How does a binder grip a surface of β-strands and loops where aromatic side chains lie among polar and acidic ones? It must cover the greasy patches while replacing the hydrogen bonds that polar groups lose when water is displaced. Here the target is a DUF3224 domain-containing protein from Shewanella, and the binder is a nanobody. All structures and outcomes are computed, not measured: each effect comes from comparing predicted interfaces.

Target sequence: MSDNNIYKGRFQITSWDENTYATMPGGSKQTHAKITQQYDGAVTGDANVNYLMTYLSDDHALFVGFEVINITIGQLNGTLTLQHNGEYQNHIASSNFTVVVDSGTGDFKGSTGQGCFKTADNGQANYALSLSIATT

Starting nanobody: QVQLQESGGGLVQPGGSLRLSCAASGSEVSRYMFGWYRQPPGKQREWVATINRNDRTYYADSVKGRFAISRDNAKNTVYLQMNDLKPEDTAVYYCNAFYRRRFSWGQGTQVTVSS

Numbering is sequential along each chain and follows no antibody scheme. At the outset, the nanobody's Y37, W47 and T50 hydrogen-bond to the backbone of the target strand carrying T14 and W16, and its R45 pairs with target D17. Substitutions are always in the nanobody, and each mutant is built on and compared with the baseline, the best design so far.

The first mutant combines R53->T in CDR2 with F98->M in CDR3. R53 forms a salt bridge with target D121 and a backbone hydrogen bond to N122, while F98 rests on target W16. How would you characterise the predicted impact on the bound state?

Result: It is predicted to be stabilised, and this mutant becomes the baseline. M98 still meets target W16, T53 only grazes N122, and the nanobody's F103 leaves target E18. The salt bridge appears dispensable, but the contacts do not explain the gain or assign it to either substitution.

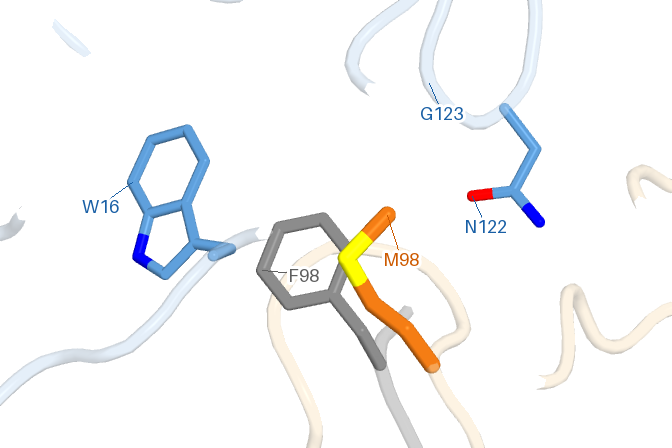
F98->M near target W16, N122 and G123, with the old side chain gray, the new one orange and target residues blue. The close-ups each come from a single predicted structure, whose polar contacts are dashed; the description keeps to bonds found in a majority of the models.

In CDR2, Y58 lies across target Q12, T14 and Q38. Does Y58->L weaken predicted binding?

Result: Yes, greatly, and the baseline stands. The mutant cannot be placed on the target with confidence. A flat ring probably covers these polar strand residues in a way that shorter, branched leucine cannot.

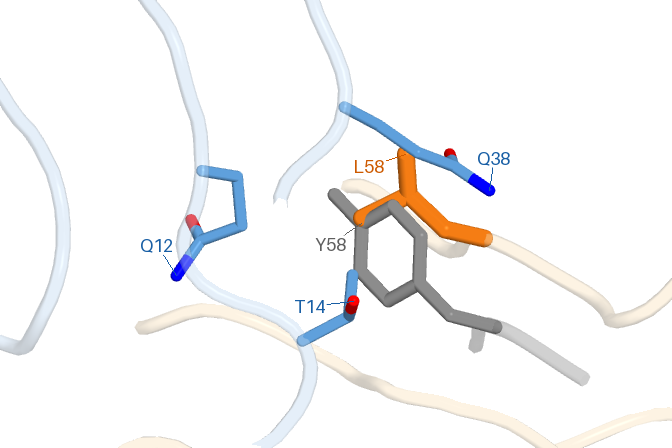
Y58->L beside target Q12, T14 and Q38.

In CDR3, Y99 has no consistent target partner, while R101 leans on target W16 and Y88. Is Y99->S with R101->I favourable or unfavourable for predicted binding?

Result: Unfavourable, so neither is kept. S99 also lacks a partner, and I101 touches the same aromatics as before. Isoleucine may cover them less well than the long arginine, or Y99 may support the loop.

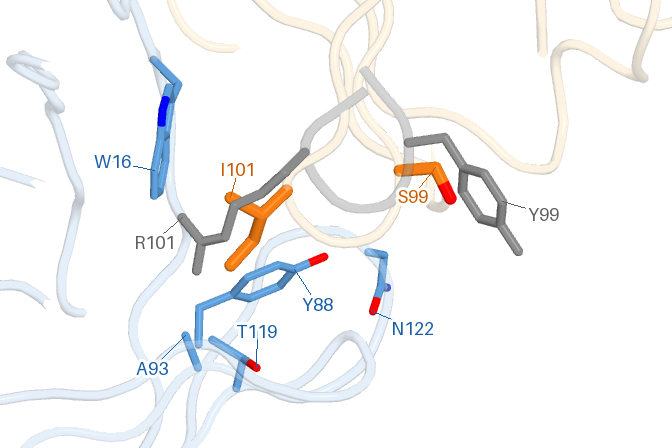
R101->I and Y99->S near target W16, Y88 and A93.

M33 in CDR1 brushes target Q12, I13 and N122, and M98 sits against target W16. What do you expect M33->I with M98->Q to do to the bound state?

Result: It is strongly destabilised in the model, and the baseline is unchanged. I33 meets target N122, but Q98 finds no lasting contact. A polar amide plausibly suits the tryptophan less well than methionine or phenylalanine, though I33 may share the blame.

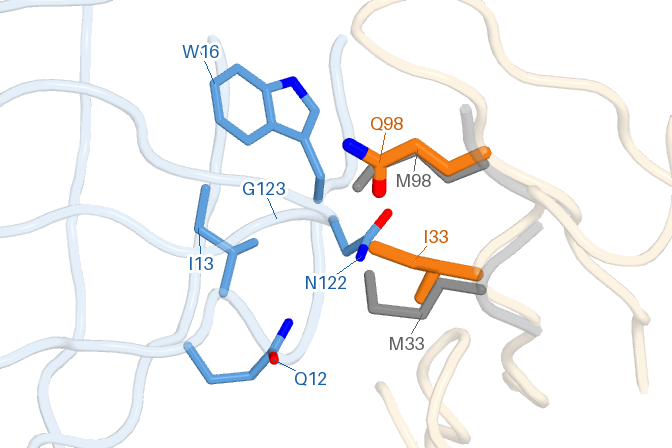
M33->I and M98->Q near target Q12, I13, W16 and N122.

At the CDR3 tip, R100 touches target H91 and R101 touches target W16 and Y88. Does R100->Y with R101->W weaken predicted binding?

Result: No, it strengthens it, giving a new baseline. Y100 spreads over target H91, T119, D121 and N122, with a backbone hydrogen bond to N122. W101 keeps target W16 and Y88 and adds M53 and A93. The nanobody's Y99 also gains contact with target H91, and its N52 settles against target Q12. Broad rings likely fill this partly hydrophobic region better than flexible, charged chains, although their separate contributions are unknown.

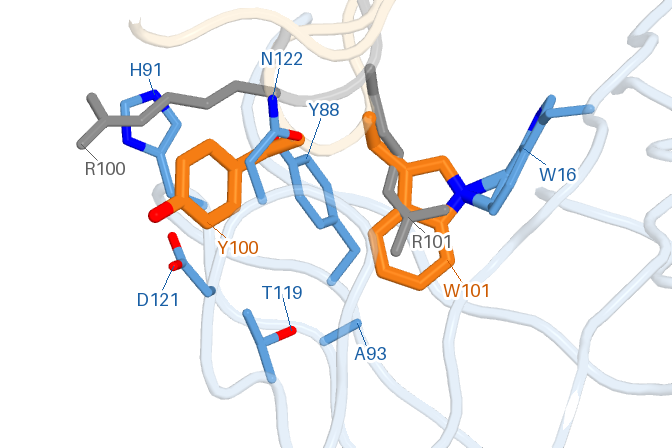
R100->Y and R101->W among target W16, Y88, H91, A93, T119, D121 and N122.

In CDR2, N52 hydrogen-bonds to target Q12, and Y58 covers target Q12, T14 and Q38. State whether N52->D with Y58->D is predicted to be favourable or unfavourable.

Result: Highly unfavourable, and both are discarded. No reliable bound arrangement emerges. Losing the ring may be enough, and carboxylates would also be costly to bury against neutral partners.

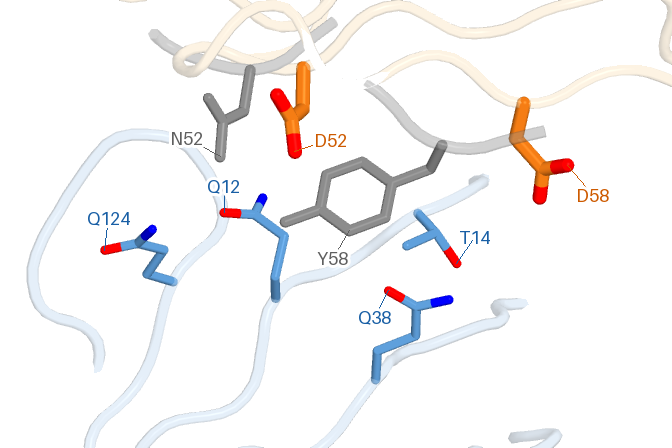
N52->D and Y58->D near target Q12, T14, Q38 and Q124.

N54 in CDR2 only skims target Q124. How is the modelled bound state affected by N54->K together with Y58->P, at the residue spanning target Q12, T14 and Q38?

Result: It is greatly destabilised, so the baseline stays. K54 gains a salt bridge to target D121, but P58 touches only T14. The new charge pair apparently cannot offset the lost coverage, and proline may distort the nanobody's backbone.

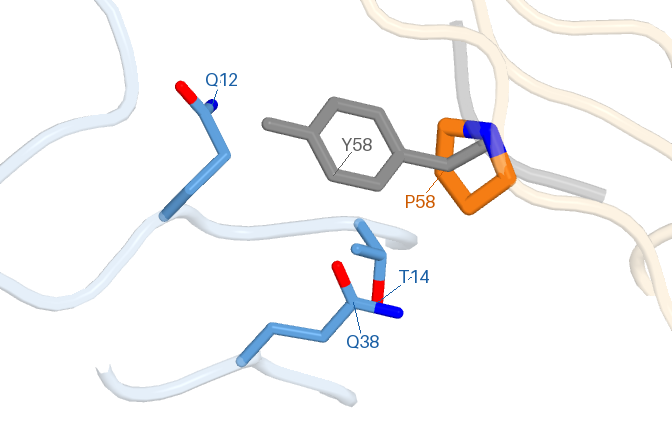
Y58->P beside target Q12, T14 and Q38.

In CDR3, Y100 contacts target H91, T119, D121 and N122, and F103 now rests on target W16. Does Y100->R with F103->Y weaken predicted binding?

Result: Yes, severely, and the mutant is dropped. R100 merely brushes target W16, Y88 and N122, and the nanobody's Y99 loses target H91. Y103 turns to target E18, hydrogen-bonding to its backbone. Losing the broad contact at position 100 is a likely cause, though the move away from W16 may also matter.

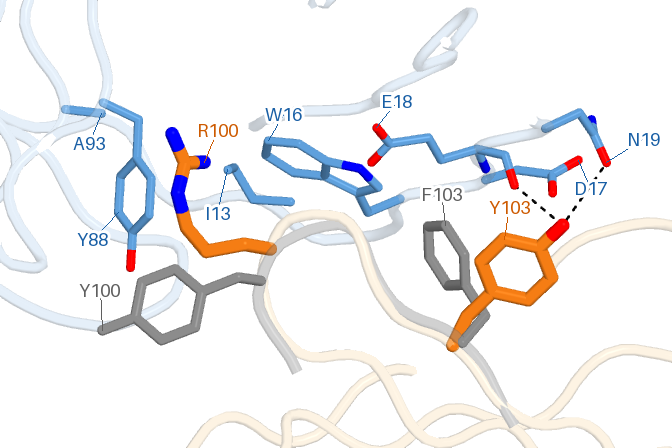
Y100->R and F103->Y near target W16, E18 and Y88, with the old binder laid onto the new pose.

T50 in CDR2 hydrogen-bonds to the backbone of target T14, a residue that Y58 covers along with Q12 and Q38. Would T50->V with Y58->A be favourable or unfavourable in the model?

Result: Very unfavourable, leaving the baseline in place. The model finds no dependable way to seat this mutant. Valine has threonine's shape without its hydroxyl, and alanine removes the ring, so both holds on target T14 are presumably lost.

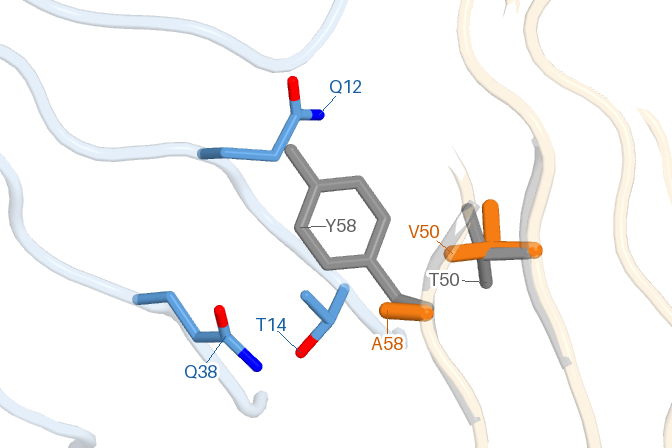
T50->V and Y58->A near target Q12, T14 and Q38, with the mutant laid onto the baseline's pose.

F103 in CDR3 lies against target W16. How would you describe the predicted effect of F103->H on the bound state?

Result: It is stabilised, and the substitution is carried forward. H103 keeps the contact with target W16. Elsewhere, T53 closes on target N122, M98 reaches target I13, and W101 gains a backbone hydrogen bond to target Y88. The smaller, more polar ring may let the loop settle more closely.

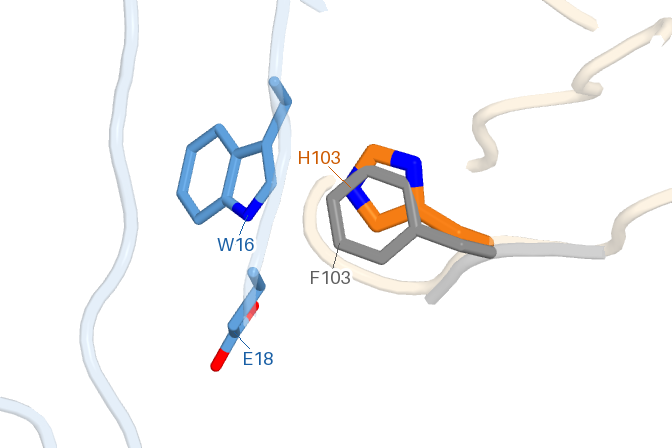
F103->H beside target W16 and E18.

Y32 in CDR1 is in faint contact with target N122, and N52 in CDR2 hydrogen-bonds to target Q12. Is Y32->T with N52->Y expected to weaken binding?

Result: Yes, and neither is retained. T32 still grazes target N122. Y52 hydrogen-bonds to the backbone of target I13 and G123 and lies against G123 and Q124, but the bond to Q12 is gone. The nanobody's M33, T53 and Y58 lose target I13, N122 and Q12, respectively, suggesting that the bulkier ring displaces its neighbours.

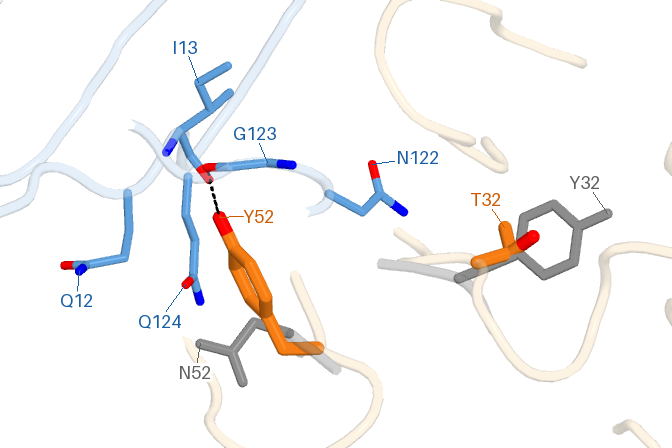
N52->Y and Y32->T near target Q12, I13, N122, G123 and Q124.

R31 in CDR1 makes a backbone hydrogen bond to target N122, and H103 in CDR3 touches target W16. Judge whether R31->T with H103->V is favourable or unfavourable for predicted binding.

Result: Unfavourable, so the baseline holds. Both contacts survive, and the nanobody gains others at target T14, W16 and D17, but W101 loses its backbone hydrogen bond to target Y88. That bond arrived with H103, which hints that histidine helps position the loop, although the contacts do not settle the cause.

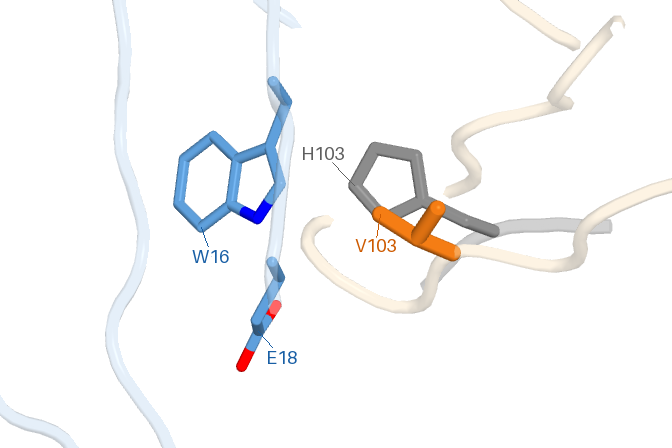
H103->V beside target W16 and E18.

R102 in CDR3 touches target D58 and forms a salt bridge with target D59, while the nanobody's Y58 covers target Q12, T14 and Q38. What is the predicted impact of Y58->N with R102->P on the bound state?

Result: It is heavily destabilised, and the mutant is set aside. N58 retains only target T14, and P102 meets target W16 instead of the acidic loop. The nanobody shifts, its R31 pairing with target D121 while its Y37 and R45 lose target S15 and D17. Losing either the ring or the charge pair could unseat it.

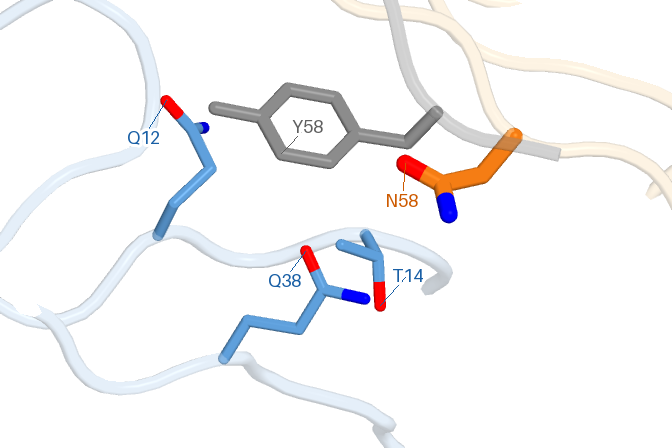
Y58->N beside target Q12, T14 and Q38.

Y58 spans target Q12, T14 and Q38, and Y100 spans target H91, T119, D121 and N122. Does Y58->R with Y100->S weaken modelled binding?

Result: Yes, by a wide margin, and the baseline remains. R58 reaches only target T14, and S100 scarcely meets target Y88 and A120. The nanobody again moves, with R31, Y37 and R45 losing contacts. Arginine's length seems no substitute for a ring, and serine is probably too small to bridge its site.

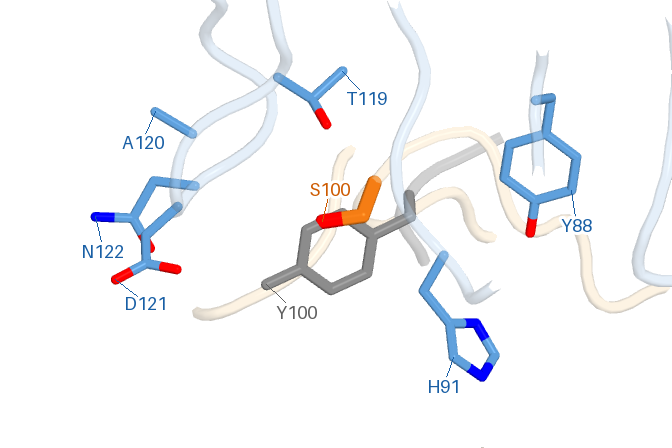
Y100->S near target Y88, H91, T119, A120, D121 and N122.

Y99 in CDR3 now touches target H91, and Y58 in CDR2 lies over target Q12, T14 and Q38. Is Y58->F with Y99->A predicted to be favourable or unfavourable?

Result: Unfavourable, and not kept, though the drop is smaller than for the other mutants at position 58. F58 preserves the tyrosine's contacts, supporting the inference that the ring matters most. A99 loses target H91, and despite some gains elsewhere, R31, N52 and M98 also lose contacts. The cost could come from A99 or from the missing hydroxyl at 58.

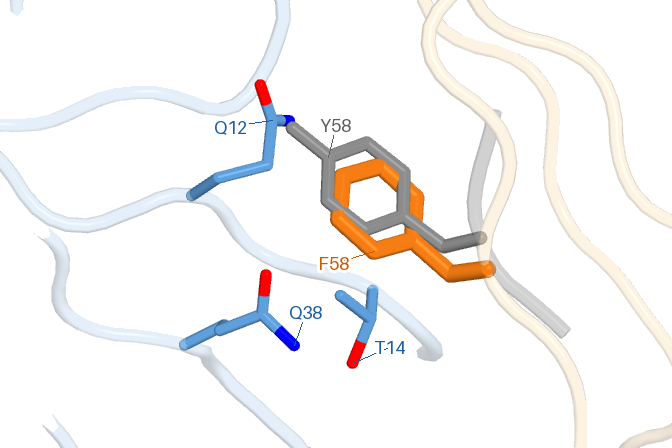
Y58->F beside target Q12, T14 and Q38.

In CDR3, M98 contacts target I13 and W16, and Y100 contacts target H91, T119, D121 and N122. Each makes a backbone hydrogen bond to N122. How do you expect M98->R with Y100->R to affect the bound state?

Result: It is sharply destabilised in the prediction, and both are rejected. No trustworthy complex is obtained. Placing a charge against target I13 and W16 is probably costly, and the ring at 100 is lost as well.

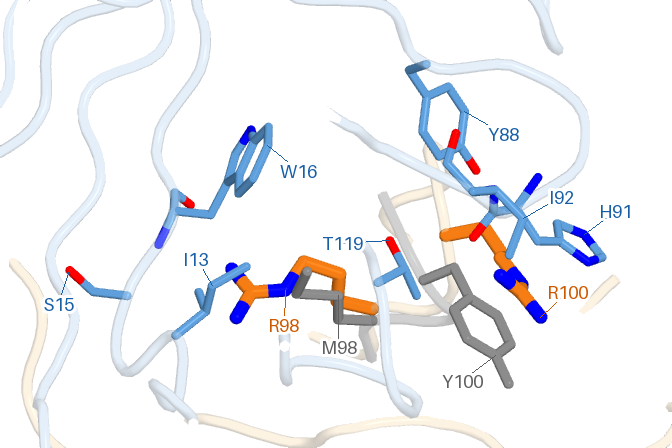
M98->R and Y100->R near target I13, W16, H91 and T119, with the mutant laid onto the baseline's pose.

The best design overall carries R53->T, F98->M, R100->Y, R101->W and F103->H. Its interface is modelled with confidence, and its predicted binding is far better than the starting nanobody's.

Final nanobody: QVQLQESGGGLVQPGGSLRLSCAASGSEVSRYMFGWYRQPPGKQREWVATINTNDRTYYADSVKGRFAISRDNAKNTVYLQMNDLKPEDTAVYYCNAMYYWRHSWGQGTQVTVSS

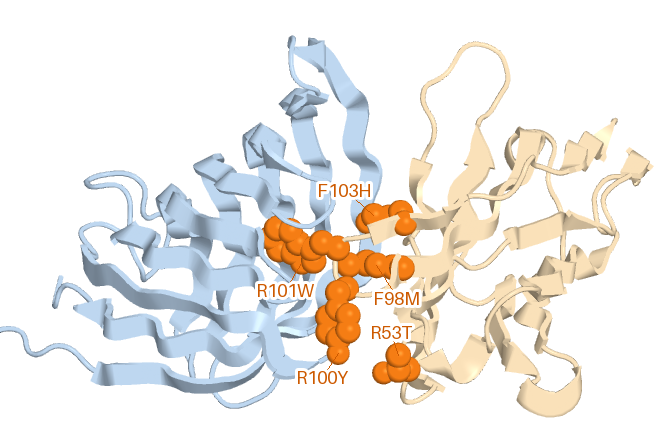
The whole final complex, with the target pale blue, the binder pale orange and side chains that differ from the start as orange spheres.

What, then, does this target want? Along its strand from Q12 to D17, the predictions favour a binder with backbone hydrogen bonds from Y37, W47 and T50, a small amide at 52 and a salt bridge from R45. Above all, they favour an aromatic ring at binder position 58, with tyrosine the best-supported choice.

In CDR3, they favour a nonpolar residue such as methionine at 98, tyrosines at 99 and 100 around target H91, and histidine at 103 beside target W16. Tryptophan at 101 fills the patch formed by target W16, Y51, M53, F63, Y88 and A93, while R102 pairs with target D59.

The predictions argue against non-aromatic residues at 58, polar or charged ones at 98, arginine or serine at 100, and added bulk at 52, though most of this evidence comes from paired substitutions. A salt bridge to target D121 appears unnecessary, and no compensation for lost aromatic coverage.